# Redesigning an antibody Fv against methylmalonyl-CoA mutase

The target is a bacterial methylmalonyl-CoA mutase, possibly one domain of it: MPKRQQRIIMAKMGLDSHDNGLRIVSKWLADSGYEVIYAGVYNSAERILQMTIEEGADAIGLSFLGGEHLHYTGKLLEMLRTHDLGHVKFFAGGIIPPADVVALKDMGVDAVFTPGAQRREILSVIGKCLGVSEDSVHEK

The starting Fv, numbered sequentially along each chain: VH: QVQLVQSGAEVKKPGSSVKVSCKAFGGTFIVREISWVRQAPGQGLEWMGRILPILGMINYAQKFQGRVTLIADKSTNTAYMELSSLRSEDTAVYYCAGDGNLRGPYFFAIWGQGTMVTVSS VL: DIQMTQSPSSLSASVGDRVTITCRASQGINNYLAWYQQKPEKAPKSLIYAASTLQSGVPSRFSGSGSGTDFTLTISSLQPEDFATYYCQQRSRTSITFGGGTKVEIK

Here is the predicted structure of the unmutated complex.
């Protein structure tokens, strides 16, 4: 099969307009060879589902600040499952309390990134989840 | 590691209600989908409905619509099934059962031990 | 609702026999089919999900196959602990339905 560029939707949900972290991670992913579908802010679960279907996305990355991460994640995962899209990888990041990191993983989120996560760590984890070999950067 | 533990057996009169509890141990209760399944003596399995607490989603099997109420109490990690207007044909073992997570094909990975409800005069 | 027709309703078999149980869905369900084992006075136990994926800890003598409408559970060499009732289960988007069950008894 021809190898194709992996597609990742990057978004913030609800009324949160703070997008600096989302933009930075989106740029890191684009620079690393992913096709980033930047959905921006003010997204509903329904909109992200529709984009996932229309674009054939391999993954969804959500950034949270406002504390609604369990609700939006649960809603979107349930919608993905009921639309036969349970194979789409799901990443969450931002301000997430430690107990909620456990809850997100129990729900089936593939990776959760807290504010201390570094570029190299994020890219390595996403690459593993998508089955894409991240070329090593020249660090030790 | 997740376990579901149900309340004890009950004997009820026709026309009354029963409320069966299902307490979850381990994992994260509010993100767990809980279904209720019953089995009359010598009969097969019958799905009654499900609840997903984090979303407040509840779906009932059509046969039980109007008689069954599903409840989740997040403070005690306990799901409840209440069946009203009991009849003798409601005599059954009632199970709670849980999904593995929200990603894969739905199946009941985890079962409670069952609660016998006998409806007799 | 999607109806699940499970057959046979019962069968008698000896230890070592190959046992085949079938389920048919009234409409296509892709591979959204699970199999359960239930012993008397016990809750059902998950055997197979996604039509053919064995649940962790389930012996390899159990296998599942099929997609769409026709599904099969096979026990390649029946063991004494396999005498039980077996149920298939489908999940559509909005409903869950069990087959009527197959009781596997000692011949």
């Amino acid at each position: 099969m021809p190898k194709r560029q992996q597609r990742i939707i990057m978004a913030k949900m609800g009324l949160d307009s703070h997008d600096n972290g989302l933009r930075i991670v989106s740029k890191w992913l684009a620079d690393s060879g992913y096709e980033v579908i930047y959905a921006g802010v003010y997204n509903s679960a329904e909109r992200i589902l529709q984009m996932t279907i229309e674009e054939g996305a391999d993954a969804i990355g959500l950034s949270f600040l406002g504390g609604e991460h369990l609700h939006y994640t649960g809603k979107l995962l349930e919608m993905l499952r009921t639309h036969d899209l349970g194979h789409v990888k799901f990443f969450a990041g931002g301000i997430i309390p430690p107990a909620d990191v456990v809850a997100l993983k129990d729900m089936g989120v593939d990776a959760v990134f807290t504010p201390g996560a570094q570029r190299r760590e994020i890219l390595s984890v996403i690459g593993k989840c998508l089955g894409v070999s991240e070329d090593s950067v020249h660090e030790k | 590691q997740v376990q579901l533990v149900q309340s004890g057996a009950e004997v009820k009169k026709p026309g009354s209600s029963v409320k069966v509890s299902c307490k979850a141990f381990g994992g994260t209760f509010i993100v767990r989908e809980i279904s209720w399944v019953r089995q009359a003596p010598g009969q097969g399995l019958e799905w009654m409905g499900r609840i997903l607490p984090i979303l407040g989603m509840i779906n009932y099997a059509q046969k039980f619509q109007g008689r069954v109420t599903l409840i989740a109490d997040k403070s005690t990690n306990t799901a409840y099934m209440e069946l009203s207007s009991l009849r003798s044909e409601d005599t059954a073992v009632y199970y709670c059962a849980g999904d593995g997570n929200l990603r894969g094909p739905y199946f009941f990975a985890i079962w409670g031990q069952g609660t016998m409800v006998t409806v007799s005069s | 609702d999607i109806q699940m027709t499970q057959s046979p309703s019962s069968l008698s078999a000896s230890v070592g026999d190959r046992v085949t149980i079938t389920c048919r869905a009234s409409q296509g369900i892709n591979n959204y089919l699970a199999w359960y084992q239930q012993k008397p006075e016990k809750a059902p136990k998950s055997l197979i999900y996604a039509a053919s994926t064995l649940q962790s800890g389930v012996p390899s003598r159990f296998s599942g196959s099929g997609s769409g409408t026709d599904f099969t559970l096979t026990i390649s060499s029946l063991q004494p602990e396999d005498f039980a009732t077996y149920y298939c289960q489908q999940r559509s988007r909005t409903s869950i339905t069990f087959g009527g069950g197959t009781k596997v008894e000692i011949k």

All structures here are computed rather than measured, so read every effect on binding as a prediction.

## Round 1

Is predicted binding lower or higher after heavy-chain R103K + light-chain Y32N?

Result: Higher, and this variant becomes the parent.

In CDR-H3, Lys103 keeps arginine's salt bridge to target Asp110 and its hydrogen bonds to the target backbone at Gly86 and Val88, while trading the one at Gly108 for packing against Lys89. In CDR-L1, Asn32 hydrogen-bonds to target Asp84 without tyrosine's packing. Target Arg81 loses its salt bridge to heavy-chain Glu33 but gains hydrogen bonds to the heavy-chain backbone at Gly104 and Pro105. CDR-H3 may sit better, though either swap could be responsible.

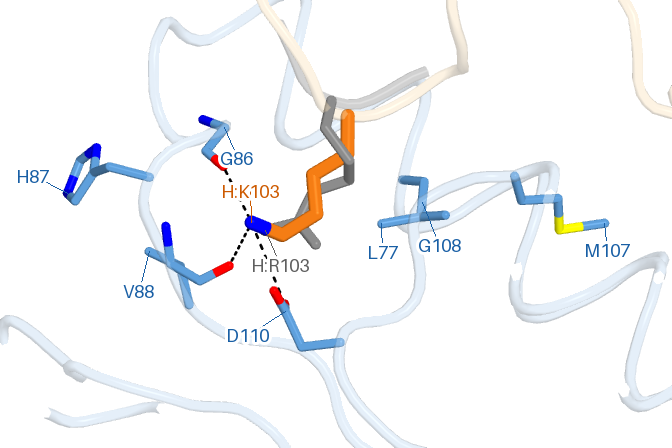
Heavy-chain R103K, with the old side chain gray, the new one orange and target residues blue, including Gly86, Val88 and Asp110. Dashes in these pictures mark polar contacts in a single prediction; the text follows the consensus of the predictions, so the two can differ.

## Round 2

Might heavy-chain I54W + light-chain T94N be expected to weaken binding?

Result: Yes, much poorer binding is expected.

In the parent, CDR-H2 Ile54 rests against target Leu70, while CDR-L3 Thr94 only grazes target Glu78. The variant cannot be placed reliably, so its contacts are unknown. Tryptophan may be too bulky for the spot isoleucine fills.

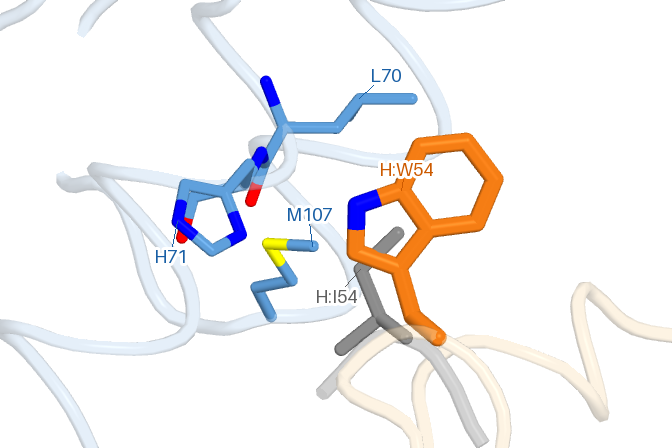
Heavy-chain I54W beside target Leu70, His71 and Met107.

## Round 3

What is the verdict on heavy-chain E33W + L102F?

Result: Strongly detrimental, by prediction.

In CDR-H1, Trp33 replaces a like-charge encounter with target Glu78 with packing and a hydrogen bond. In CDR-H3, Phe102 keeps leucine's contacts with target Leu77 and Met107 and also reaches Gly74. But heavy-chain Arg50 loses its salt bridge to Glu78, and heavy-chain Leu55 loses Gly74. The larger rings seem to gain contacts at their neighbors' expense.

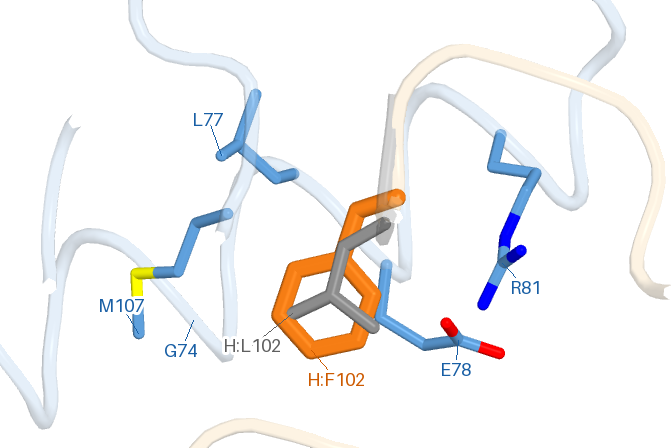
Heavy-chain L102F among target Gly74, Leu77, Glu78, Arg81 and Met107.

## Round 4

Would heavy-chain R50S + L52F hurt how this binder sticks?

Result: Yes, it is predicted to hurt badly.

Both swaps lie in CDR-H2. Ser50 gives up arginine's salt bridge to target Glu78, while Phe52 presses against that glutamate, which leucine only brushed. Heavy-chain Tyr106 gains a hydrogen bond to Glu78, but heavy-chain Thr28 loses part of its hold on target Asp106. Neutral contacts probably make a poor substitute for the charge pair.

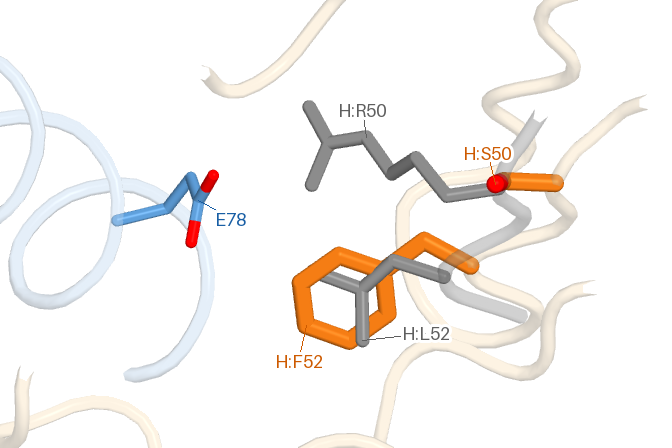
Heavy-chain R50S + L52F near target Glu78.

## Round 5

Does modeled binding go down or up with heavy-chain L52I + I54T?

Result: Down.

Ile52 makes fuller contact with target Glu78 than leucine does. Thr54, however, gives up isoleucine's packing against target Leu70 and only skims His71. Losing that hydrophobic contact to a smaller, more polar side chain plausibly outweighs the gain.

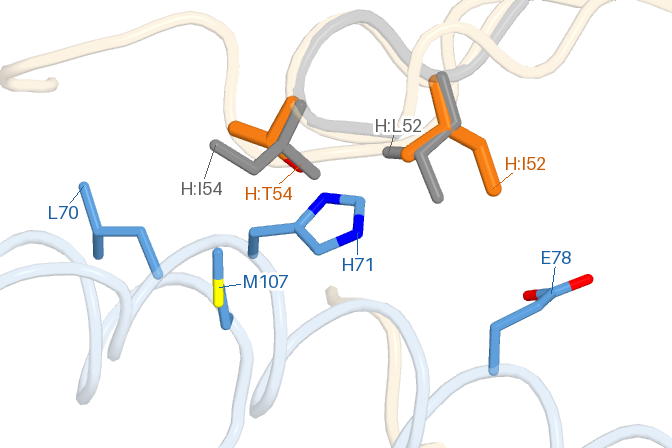
Heavy-chain L52I + I54T with target Leu70, His71, Glu78 and Met107.

## Round 6

Should we expect the heavy-chain E33R + L52A variant to bind more poorly?

Result: Yes, far poorer binding is predicted.

Heavy-chain Glu33 sits near target Glu78, so reversing its charge looks attractive, and Leu52 has little target contact to lose. Yet no dependable complex emerges, and the contacts do not explain why. Arg33 might be repelled by target Arg81 or heavy-chain Arg50.

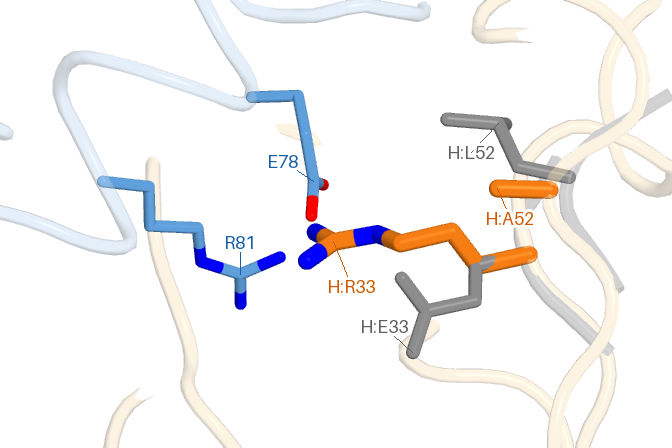
Heavy-chain E33R + L52A, laid onto the parent's pose, with target Glu78 and Arg81.

## Round 7

What is the verdict on heavy-chain R50Y + G104N?

Result: Detrimental to predicted binding.

Tyr50 hardly reaches target Glu78 and, like serine earlier, cannot supply arginine's salt bridge. In CDR-H3, Asn104 loses glycine's backbone hydrogen bond to target Arg81, and neighboring Pro105 loses its own. Heavy-chain Glu33 regains its salt bridge to Arg81, apparently without making up the difference.

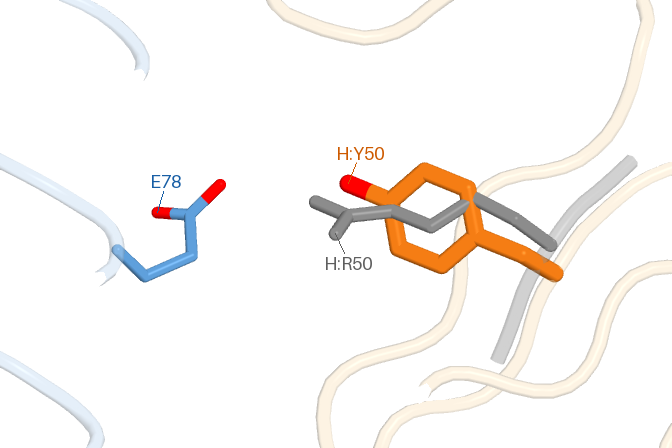
Heavy-chain R50Y beside target Glu78.

## Round 8

Would heavy-chain L55Q + K103H loosen the binder's grip?

Result: Yes, a large loss is predicted.

The parent's CDR-H2 Leu55 lies along a target helix at His71, Gly74 and Lys75, while its Lys103 pairs with target Asp110. The variant has no trustworthy pose. Glutamine is more polar than leucine, and histidine is shorter than lysine and mostly uncharged, so either could undermine a foothold.

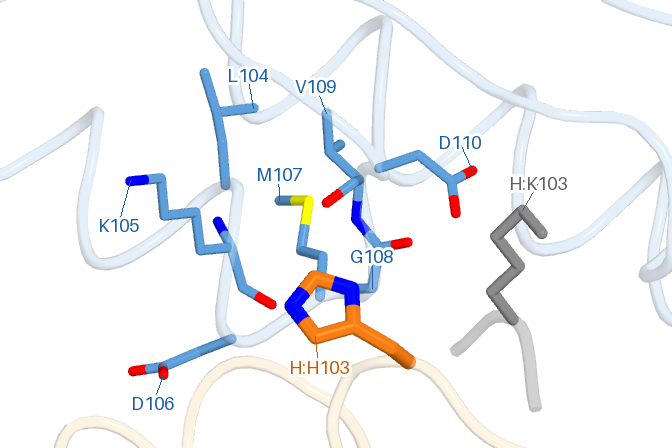
Heavy-chain K103H, laid onto the parent's pose, with target residues Leu104 through Asp110.

## Round 9

Is computed binding lower or higher after heavy-chain D99Q + L102T?

Result: Much lower.

In CDR-H3, Gln99 reduces aspartate's salt bridge with target Arg81 to a hydrogen bond. Thr102 still touches target Leu77 and Met107, and adds Glu78, but offers less hydrophobic surface than leucine. Heavy-chain Asn101, Gly104 and Pro105 all lose their backbone hydrogen bonds to Arg81. Salt bridges appear elsewhere, but they seem not to replace the loop's hold on that arginine.

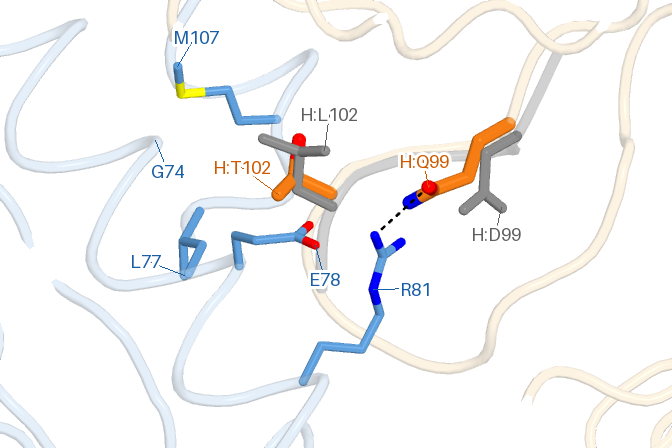
Heavy-chain D99Q + L102T with target Leu77, Glu78, Arg81 and Met107.

## Round 10

Might the heavy-chain L55E + Y106E variant bind more poorly?

Result: Yes, much poorer binding is expected.

In the parent, Leu55 covers the target helix around Gly74, and CDR-H3 Tyr106 leans on target Arg81 while hydrogen-bonding to the target backbone there and at Thr82. Glutamates could in principle pair with target Lys75 and Arg81, but the variant's placement is uncertain. These positions may need packing surface more than complementary charge.

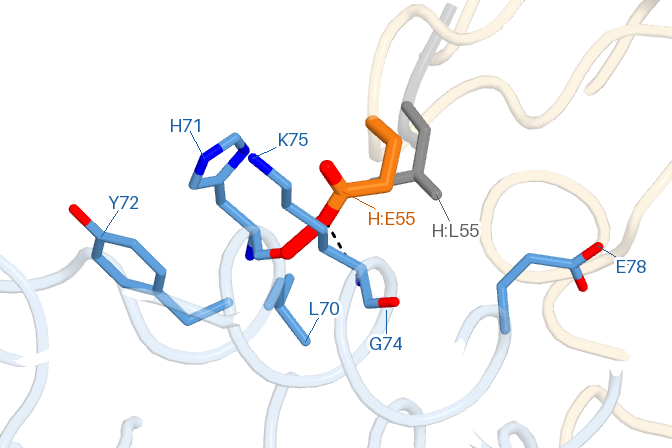
Heavy-chain L55E near target His71, Gly74, Lys75 and Glu78.

## Round 11

What is the verdict on heavy-chain G100H + F108L?

Result: Beneficial, by prediction, and both swaps join the parent.

Heavy-chain position 100 only grazes target Asp106 before and after, and position 108 has no lasting target contact in either form. The changes lie elsewhere: heavy-chain Leu102 and Lys103 gain backbone hydrogen bonds to target Arg81 and Met107, respectively, while heavy-chain Pro105 loses its bond to Arg81. Light-chain Arg91 gains a salt bridge to target Glu78. One or both swaps may act indirectly, by adjusting the shape of their loop, CDR-H3.

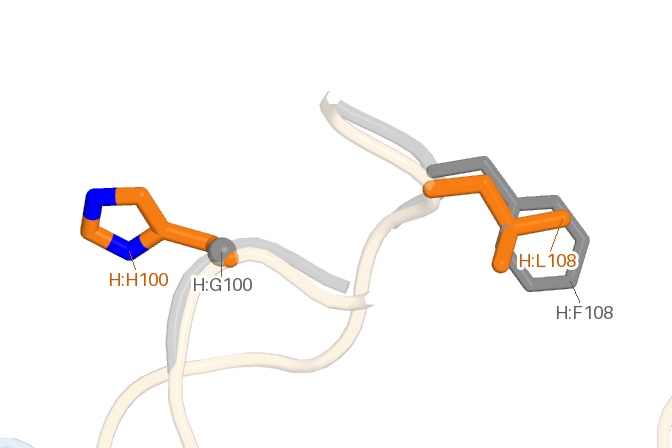
Heavy-chain G100H + F108L, with no target residue close enough to be drawn.

## Round 12

Would heavy-chain I54A + Y106R hurt how the new parent sticks?

Result: Yes, it is predicted to hurt severely.

No reliable pose is available, so we must reason from the parent. Alanine probably cannot reach target Leu70 as heavy-chain Ile54 does, and replacing heavy-chain Tyr106 with arginine would put a positive charge where a ring meets target Arg81.

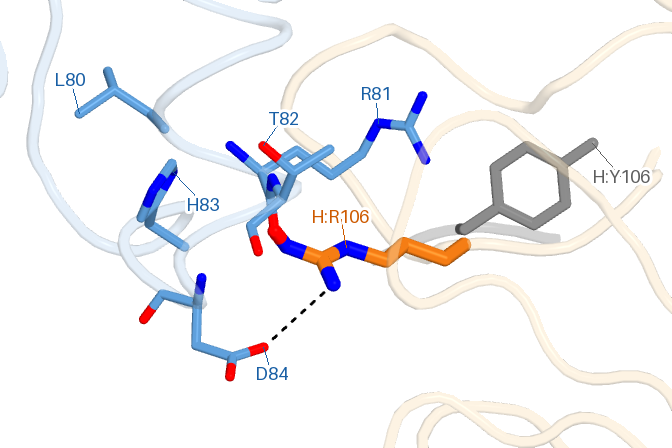
Heavy-chain Y106R with target residues Leu80 through Asp84.

## Round 13

Is predicted binding lower or higher after heavy-chain I30S + M57L?

Result: Neither; it is essentially the same, and the parent stays.

In CDR-H1, Ser30 gives up only isoleucine's glancing contact with target Leu70. In CDR-H2, Leu57 rests against target Glu78 as methionine does. Losing a marginal contact and exchanging similar side chains appear to be tolerated together.

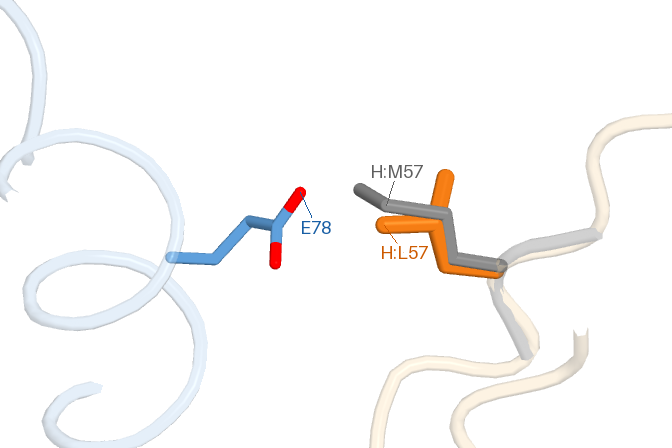
Heavy-chain M57L beside target Glu78.

## Round 14

Might we expect poorer binding from heavy-chain G104R + light-chain R93F?

Result: Yes, far poorer binding is expected.

In CDR-L3, Phe93 settles against target Thr82, which arginine only brushed. But heavy-chain Arg104 loses glycine's backbone hydrogen bond to target Arg81, and heavy-chain Asp99 and Asn101 lose their bonds to it too. Since asparagine also lost the bond at 104, glycine's small size or backbone freedom may matter, with charge repulsion perhaps an added cost here.

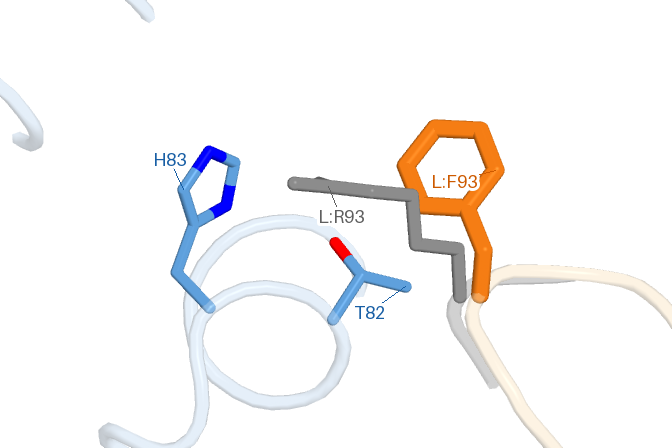
Light-chain R93F with target Thr82 and His83.

## Round 15

What is the verdict on heavy-chain L52F + Y106W?

Result: Strongly detrimental to predicted binding.

The parent's Leu52 scarcely meets target Glu78, while its Tyr106 lies against target Arg81. Both side chains grow, and no convincing complex results. Crowding is plausible, but L52F also featured in the loss in round 4, so we cannot single out tryptophan.

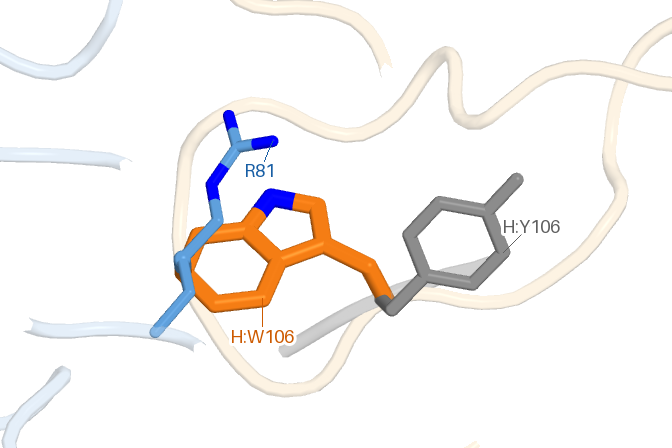
Heavy-chain Y106W beside target Arg81.

## What does this target want?

The best design comes from round 11 and carries heavy-chain G100H + R103K + F108L with light-chain Y32N. It is predicted to bind far better than the start, and its interface is modeled with confidence.

Its sequence: VH: QVQLVQSGAEVKKPGSSVKVSCKAFGGTFIVREISWVRQAPGQGLEWMGRILPILGMINYAQKFQGRVTLIADKSTNTAYMELSSLRSEDTAVYYCAGDHNLKGPYFLAIWGQGTMVTVSS VL: DIQMTQSPSSLSASVGDRVTITCRASQGINNNLAWYQQKPEKAPKSLIYAASTLQSGVPSRFSGSGSGTDFTLTISSLQPEDFATYYCQQRSRTSITFGGGTKVEIK

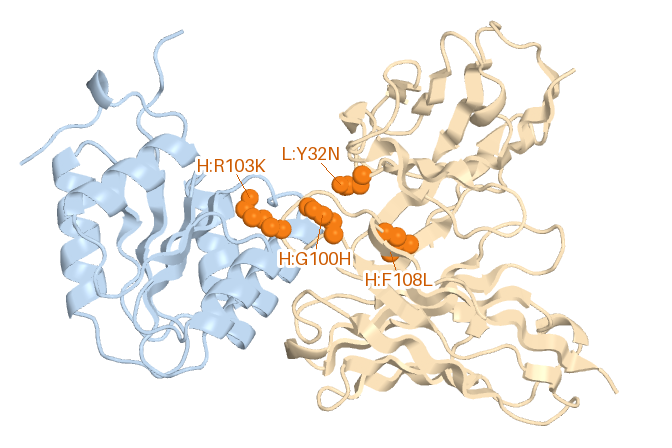
The whole final complex, with the target pale blue, the binder pale orange and side chains that differ from the start as orange spheres.

The predictions favor a CDR-H3 fitted around target Arg81, with an acid at heavy-chain 99, glycine at 104, tyrosine at 106 and backbone hydrogen bonds along the loop. In that same loop they favor leucine at 102 against target Leu77 and Met107, and lysine at 103 reaching target Asp110.

Around this core, they favor heavy-chain Arg50 paired with target Glu78, and medium-sized hydrophobic side chains at heavy-chain 54, 55 and 57 along the target helix. Small polar residues complete the interface: heavy-chain Thr28 hydrogen-bonds to target Asp106, and light-chain Asn30 and Asn32 to target Asp84.

They disfavor enlarging, shrinking or charging the main packing residues, and removing the salt bridges at heavy-chain 50 and 99, even when new contacts appear in return. Because every swap comes paired with another, each of these single-position preferences remains an inference.